The target is an antirestriction protein.

Target sequence: MNNKFTIRVYVVDLAAYSNGLLRGEWITLPTTKEELGEVLRFTTNGGENDYAIHGYEAPFAIGEYTSLTKLNDIMEVLSNKFEGVDHDIIQALADKLDNNEELVDVEYIVYYADDLIDLGYELVESNGLDIPHDVESYFDYEWYARDMVLNGNFVEGNGFYVEIIG

Starting binder sequence: NEDDLPPVRLENNPGDLEIKRGDVNYYFRYDPERGVFIAFEKDGDEWEEVDEYTAEELMDEFPLPPSVIRFIREISGLQ

Co-folded model of the target and the binder:
């Protein structure tokens, strides 16, 4: 299944909220300039009021006063970057990075492995490590993987590991 | 002559909710005596009463963030 990376934010009219009236809607990002404009007109009462983000569904935290237009621009980039990428991988990257906007620039490798032993085999292959056949049975794939994970920039997920390389 | 009354206009703000879902604007007003939110839908330039929701039905029918859920609970007197 090809997944498009999107987020949802709940946008409210801040002045209405301060007066005890909730006026808001969910919007999915990225979206068109036309739809964004309609959301802003609704949640700012035609530009008379400020808006706020009062809820979200995203792999990273979104601030209450985040610019919706800037967030939409970021999401256009991220949606293209993570086209077809499993949400669990995106979540793992988002959890590891100190700044969720670092997702724009991150470079990474995914290793599909259920445990450190399987990761060890994957890393030996990926790194081109040449283990002579007559000593292969003594090689500790689990310890090799554990050492790489402890000294490297890895994130473990369910059935995968992600290495951040840039 | 009651058939000639002006269309419904919603001007009371405290404790009301206006929620847009797709292209439809819904307006809700809590009736504490009946324990329901009266739902209005926009028909042209006017609001038409279309349904009633308990707070729990409203929160189930409309996927809303925790802050809005809390707002609904406070207005309806739920925990």
């Amino acid at each position: 299944m090809n997944n498009k990376f999107t987020i949802r934010v709940y946008v409210v009219d801040l002045a209405a909220y301060s007066n005890g009236l909730l006026r808001g809607e969910w919007i999915t990002l990225p979206t068109t300039k036309e739809e964004l404009g309609e959301v802003l007109r609704f949640t700012t009462n035609g530009g008379e009021n400020d808006y706020a983000i009062h809820g979200y569904e995203a792999p990273f935290a979104i601030g209450e006063y985040t610019s919706l237009t800037k967030l939409n621009d970021i999401m256009e980039v991220l949606s293209n970057k993570f086209e077809g990428v499993d949400h669990d991988i995106i979540q793992a990257l988002a959890d590891k990075l100190d700044n969720n906007e670092e997702l724009v620039d991150v470079e990474y490798i995914v290793y599909y492995a259920d445990d450190l032993i399987d990761l060890g085999y994957e890393l030996v292959e990926s790194n081109g490590l040449d283990i002579p056949h007559d000593v292969e049975s003594y090689f500790d794939y689990e310890w090799y993987a554990r050492d790489m994970v402890l000294n490297g920039n890895f994130v473990e997920g369910n059935g995968f590991y992600v290495e951040i390389i840039g | 002559n009651e058939d000639d009354l002006p269309p419904v206009r919603l001007e009371n703000n405290p404790g009301d909710l206006e929620i847009k879902r797709g292209d439809v604007n819904y307006y809700f007003r809590y009736d504490p005596e009946r324990g329901v939110f009266i739902a209005f839908e926009k028909d042209g330039d006017e609001w038409e009463e279309v349904d009633e929701y308990t707070a729990e039905e409203l929160m189930d029918e409309f996927p809303l963030p925790p802050s809005v859920i809390r707002f609904i609970r406070e207005i309806s007197g739920l925990q």

All structures and effects below are computed rather than measured, and rest on a model's assessment of the interface.

## G15I

Binder loop residue G15 makes a backbone hydrogen bond with the target's G20. What happens when it becomes isoleucine? Predicted affinity decreases, so the starting design remains the parent sequence, the best so far on which each variant is built. The bond survives, but binder F71 loses contact with target G20 and L21, suggesting that the added side chain disturbs the nearby fit.

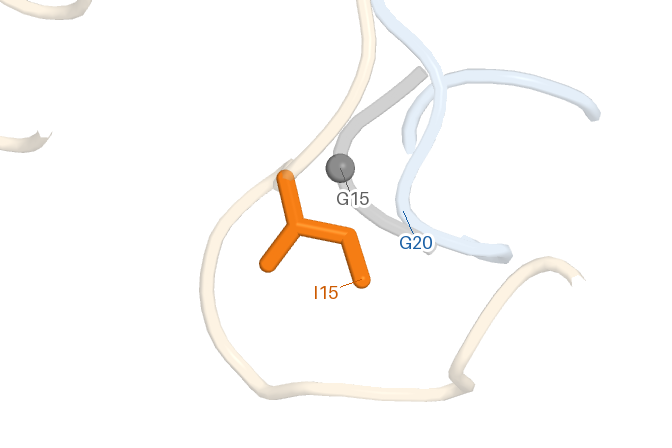
G15I beside target G20, with the old side chain in gray, the new one in orange and target residues in blue. Here and below, any dashes link polar atoms that lie close in one sampled model; the description keeps to bonds found in a majority of the models.

## N25V

On the binder's second strand, N25 only grazes the target's F42. How does valine fare? The substitution is predicted to be beneficial and joins the parent sequence. V25 packs against F42, probably because a nonpolar side chain suits the aromatic ring better than an amide does.

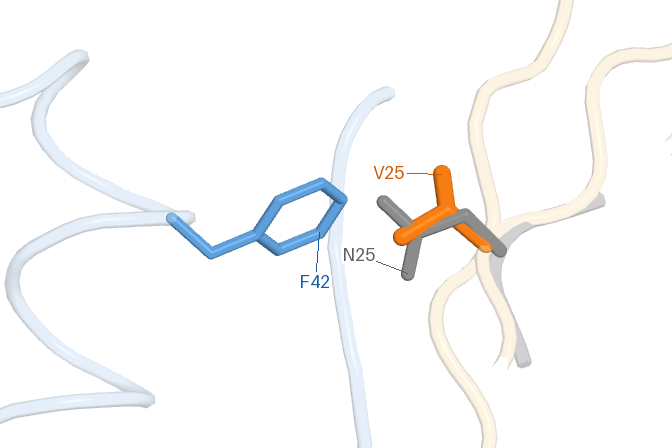
N25V with target F42.

## E56Y

E56, in the binder's first helix, has no lasting contact with the target. Does tyrosine make a difference? Predicted affinity is essentially unchanged, and E56 stays. Tyrosine finds no steady partner either, as expected away from the interface.

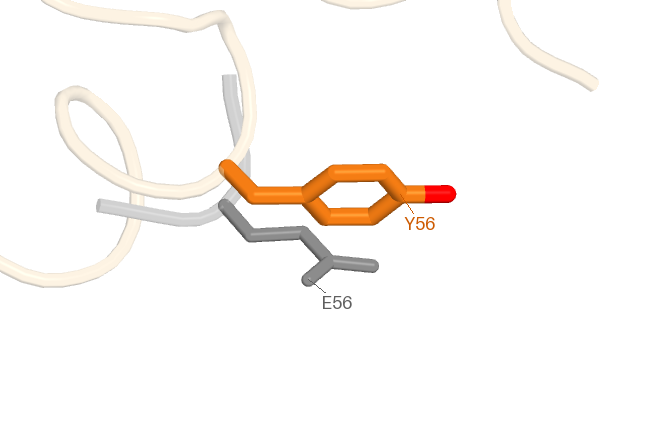
E56Y, with no target residue near enough to be drawn.

## L64Y

Binder loop residue L64 rests against the target's Y10. What does an aromatic ring do here? This variant is inferior by the score and is dropped. Y64 merely brushes target Y10 and W26, so the larger ring apparently cannot settle where leucine did.

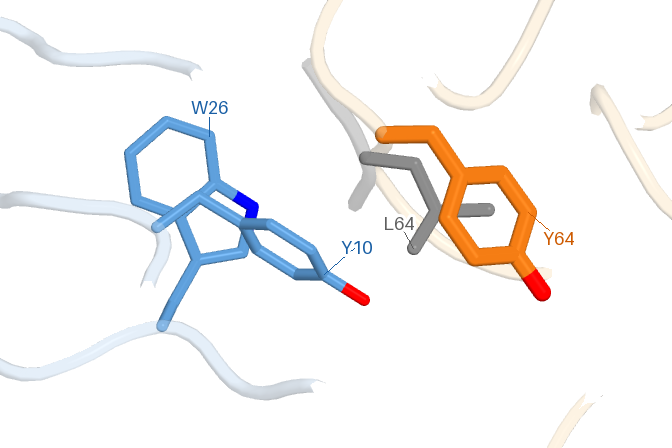
L64Y with target Y10 and W26.

## P14Y

P14, in a binder loop, lightly touches the target's N19 and G20. What follows from tyrosine? Predicted affinity decreases sharply, and proline is retained. Y14 packs against G20, but the binder shifts on the target. Proline's rigidity may hold this loop in its docking shape.

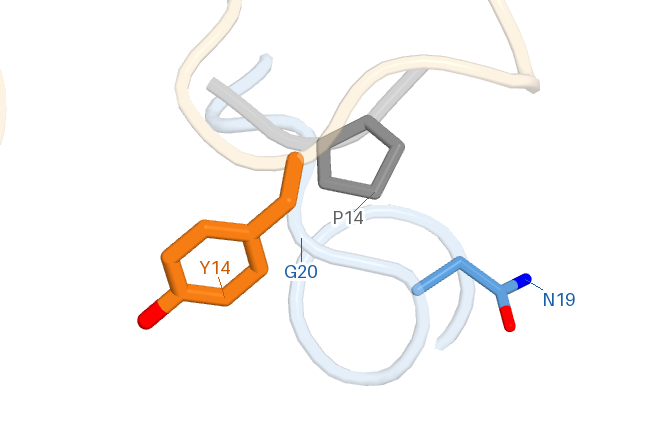
P14Y with target N19 and G20.

## P63D

Binder loop residue P63 hydrogen-bonds through its backbone to the target's W26. How does aspartate compare? Predicted affinity increases, and D63 enters the parent sequence alongside V25. It keeps the hydrogen bond and adds a salt bridge to target R8, which likely outweighs both the nearby negative charge of target E57 and the loss of binder L64's packing on target Y10.

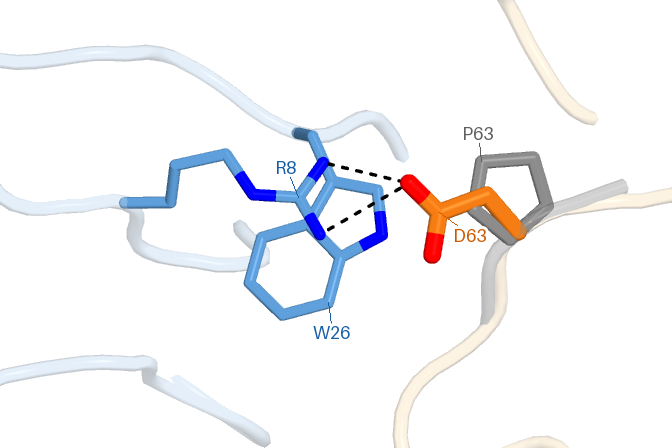
P63D with target R8 and W26.

## L17I

L17, on the binder's first strand, packs against the target's L22. What about its isomer, isoleucine? The substitution is predicted to be strongly deleterious and is discarded. I17 still meets L22, but binder Y27 loses contact with target L21. Branching nearer the backbone may upset the local packing, though the contacts hardly explain so large an effect.

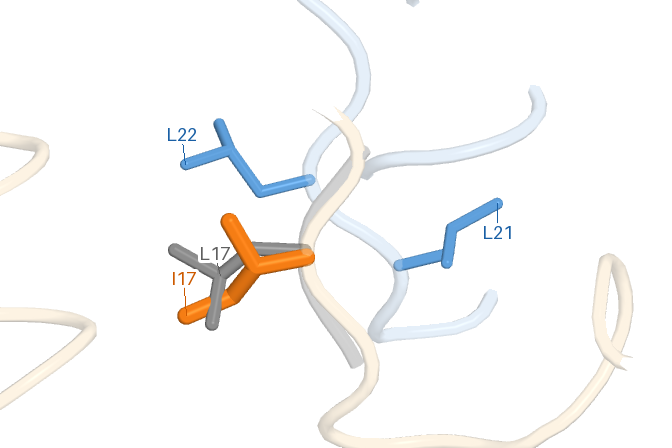
L17I with target L21 and L22.

## N12R

Binder loop residue N12 lies against the target's L21. What does arginine bring? The change is predicted to be neutral, so N12 remains. R12 keeps the L21 contact while approaching the positive charge of target R23, and any repulsion seems small or offset.

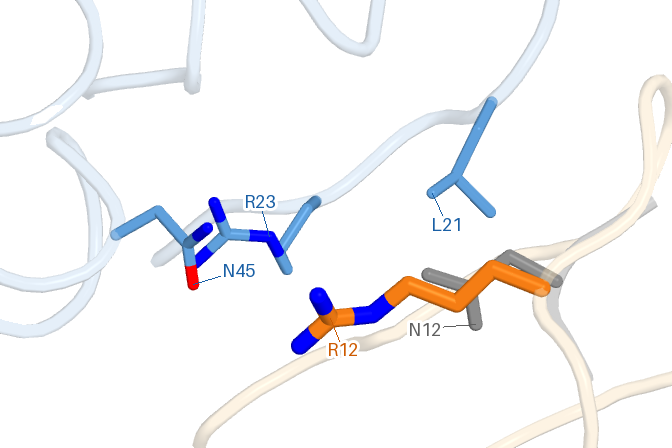
N12R with target L21, R23 and N45.

## F71L

From the binder's second helix, F71 covers the target's Y17, G20 and L22. How does leucine perform? Predicted affinity decreases, and phenylalanine stays. L71 only skims L22, suggesting that this patch needs the reach and breadth of the ring.

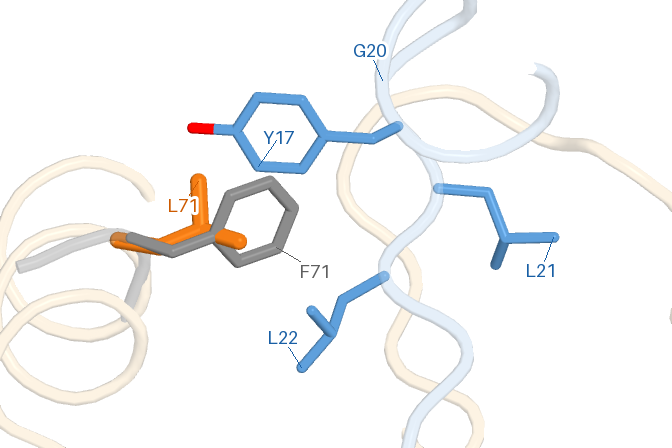
F71L with target Y17, G20, L21 and L22.

## P65E

Binder loop residue P65 nestles against the target's Y10, W26 and G55. What if it becomes glutamate? The variant is far inferior by the score and is set aside. It cannot be placed reliably on the target, so its contacts are unknown. A flexible, charged side chain is probably a poor replacement for a compact ring among aromatics.

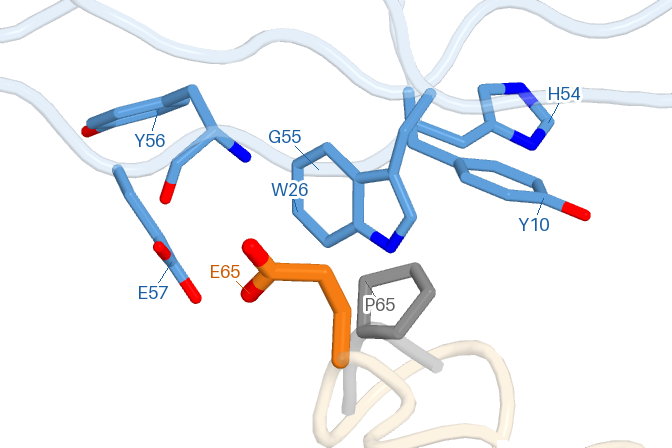
P65E laid onto the parent sequence's pose, with target Y10, W26, H54, G55, Y56 and E57.

## L64G

In the current parent sequence, binder L64 makes only glancing contact with the target's Y10 and W26. What does removing its side chain do? Predicted affinity decreases steeply, so leucine is kept. G64 retains just a faint touch on W26. Since tyrosine also scores below leucine, the position may need a side chain of the right shape to support the loop between binder D63 and P65.

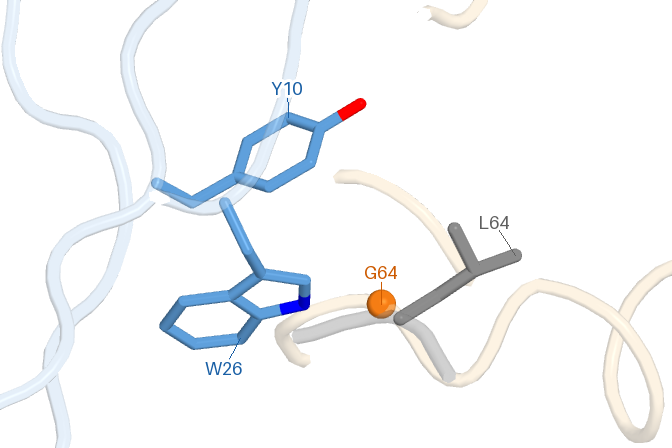
L64G with target Y10 and W26.

## K20Q

K20, on the binder's first strand, pairs its backbone with the target's G24 and packs against E25 and F42. How does glutamine do? It is predicted to be highly deleterious, and lysine stays. Q20 preserves those contacts, but binder E18 loses its salt bridge to target R23. The missing positive charge beside acidic target E25 may also matter.

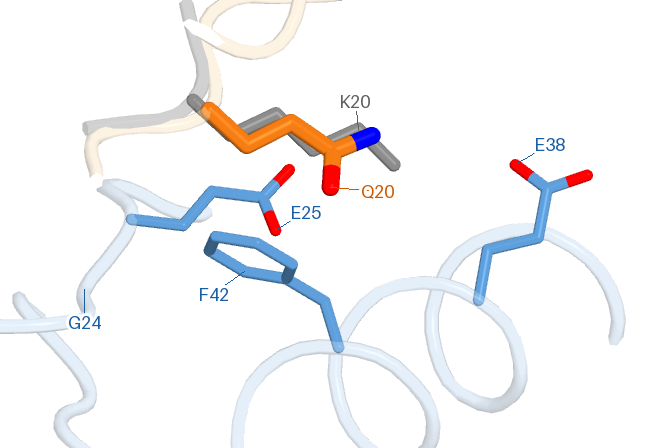
K20Q with target G24, E25, E38 and F42.

## G15V

Binder G15 still hydrogen-bonds to the backbone of the target's G20. What is the effect of valine? Predicted affinity decreases greatly, and glycine remains. The bond persists, but binder F71 loses its packing on target Y17 and G20. As with isoleucine, a branched side chain seems to distort a loop that relies on glycine's backbone freedom.

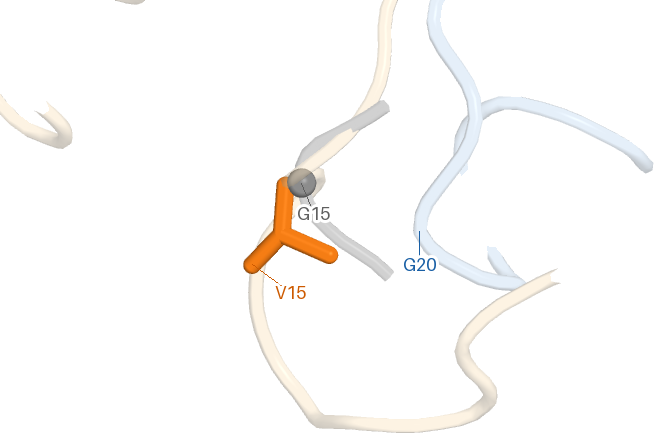
G15V with target G20.

## E18A

On the binder's first strand, E18 makes backbone hydrogen bonds with the target's L22 and G24, packs against R23 and F42, and forms a salt bridge with R23. What happens with alanine? This variant is much inferior by the score and is not kept. No dependable binding arrangement emerges. Alanine could still make the backbone bonds, so the lost charge and packing are the likely cause.

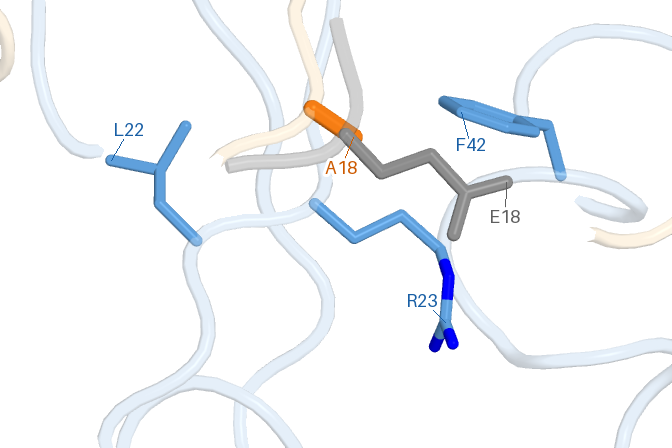
E18A laid onto the parent sequence's pose, with target L22, R23 and F42.

## D63S

Binder D63 pairs with the target's R8, hydrogen-bonds to W26 and sits near the like-charged E57. Where does uncharged serine leave things? Predicted affinity decreases, so aspartate stays. S63 keeps the backbone bond but has no salt bridge, supporting the idea that charge pairing is what favors aspartate over both serine and proline.

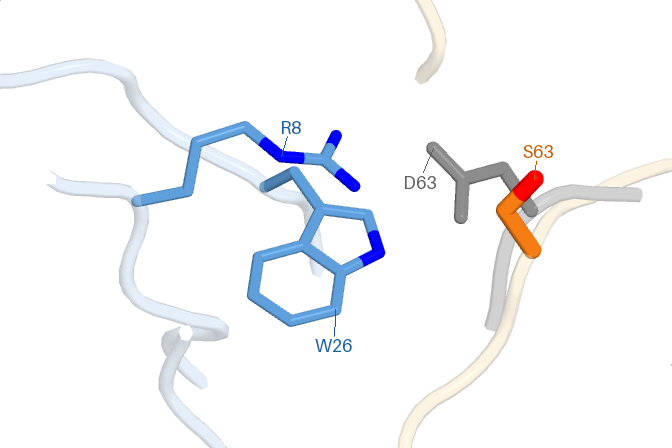
D63S with target R8 and W26.

## K20R

Binder K20 contacts the target's G24, E25 and F42. How does arginine compare? The substitution is predicted to be neutral, and the parent sequence keeps lysine. R20 holds the same contacts and adds a salt bridge to E25 without a clear gain. Together with the glutamine variant, this suggests that positive charge matters more than which residue supplies it.

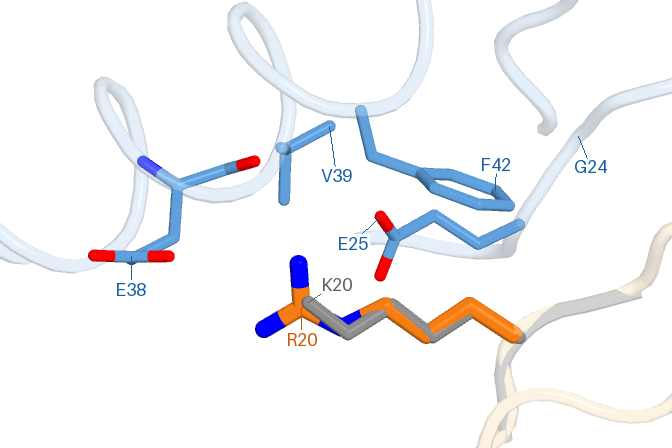
K20R with target G24, E25, E38, V39 and F42.

## V68Q

V68, in the binder's second helix, packs against the target's Y10 and L22. What does glutamine change? Predicted affinity decreases substantially, and valine is retained. Q68 keeps both contacts and hydrogen-bonds to target H54, but binder S67 loses its own bond to that residue's backbone. A longer, polar side chain probably sits poorly in this hydrophobic spot.

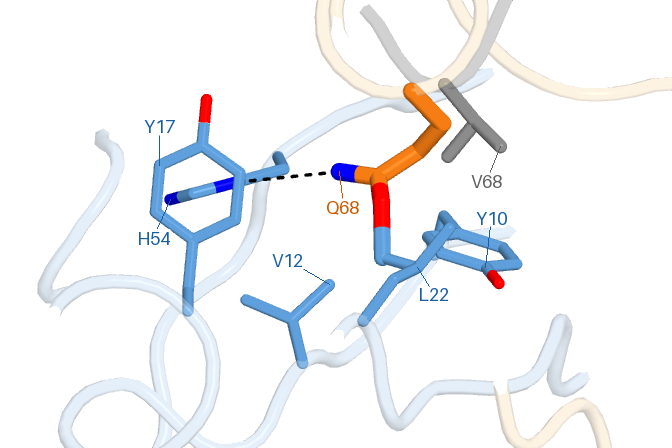
V68Q with target Y10, V12, Y17, L22 and H54.

## N12L

Binder N12 touches the target's L21. What comes of placing leucine there? The substitution is predicted to be severely deleterious and is left out. L12 still packs against L21, while binder Y27 no longer does. With arginine tolerated, the loop may prefer a polar residue, although the contacts leave the reason uncertain.

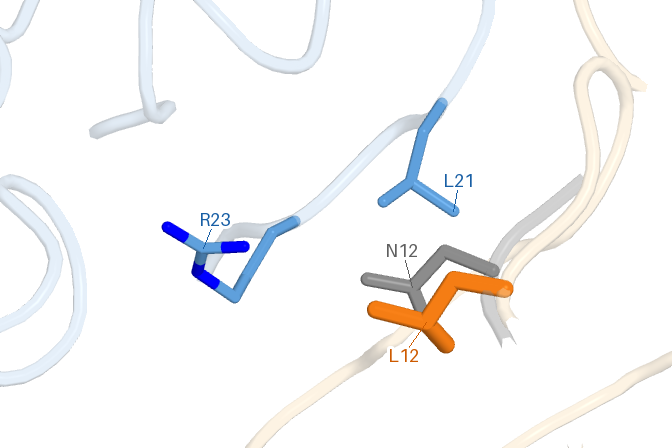
N12L with target L21 and R23.

## What the target wants

The best design carries N25V and P63D. It is far superior to the starting design by the score, and its interface is predicted with confidence.

Final binder sequence: NEDDLPPVRLENNPGDLEIKRGDVVYYFRYDPERGVFIAFEKDGDEWEEVDEYTAEELMDEFDLPPSVIRFIREISGLQ

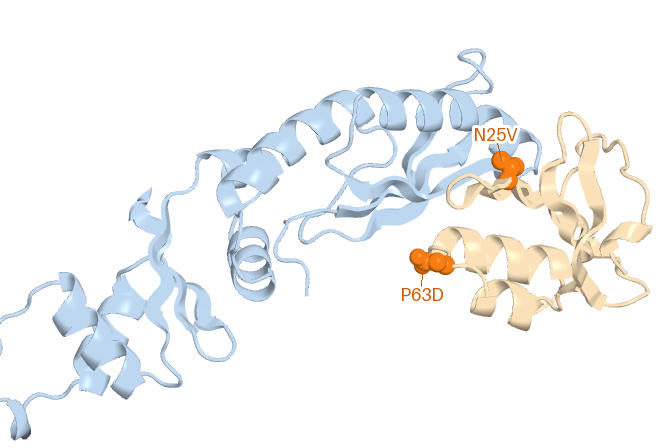
The final complex, with the target in pale blue, the binder in pale orange and the side chains that differ from the start as orange spheres.

The predictions favor a binder whose first strand and preceding loop pair with the target's backbone at G20, L22 and G24. Along this stretch, they favor a polar residue at binder position 12, proline at 14, glycine at 15 and leucine at 17. They also favor glutamate at 18 facing target R23, lysine or arginine at 20 near target E25, and valine at 25 against target F42.

On the adjoining surface, the predictions favor aspartate at binder position 63 for target R8, leucine at 64, and proline at 65 against target Y10 and W26. A compact nonpolar residue at 68 and a broad aromatic ring at 71 cover target L22 and its surroundings.

The changes predicted to weaken binding are branched side chains at binder position 15, removal of the charges at 18, 20 or 63, and long polar or charged residues at 65 or 68. Reshaping the side chains at 14, 17, 64 or 71 is also disfavored, even when the new residue still touches the target.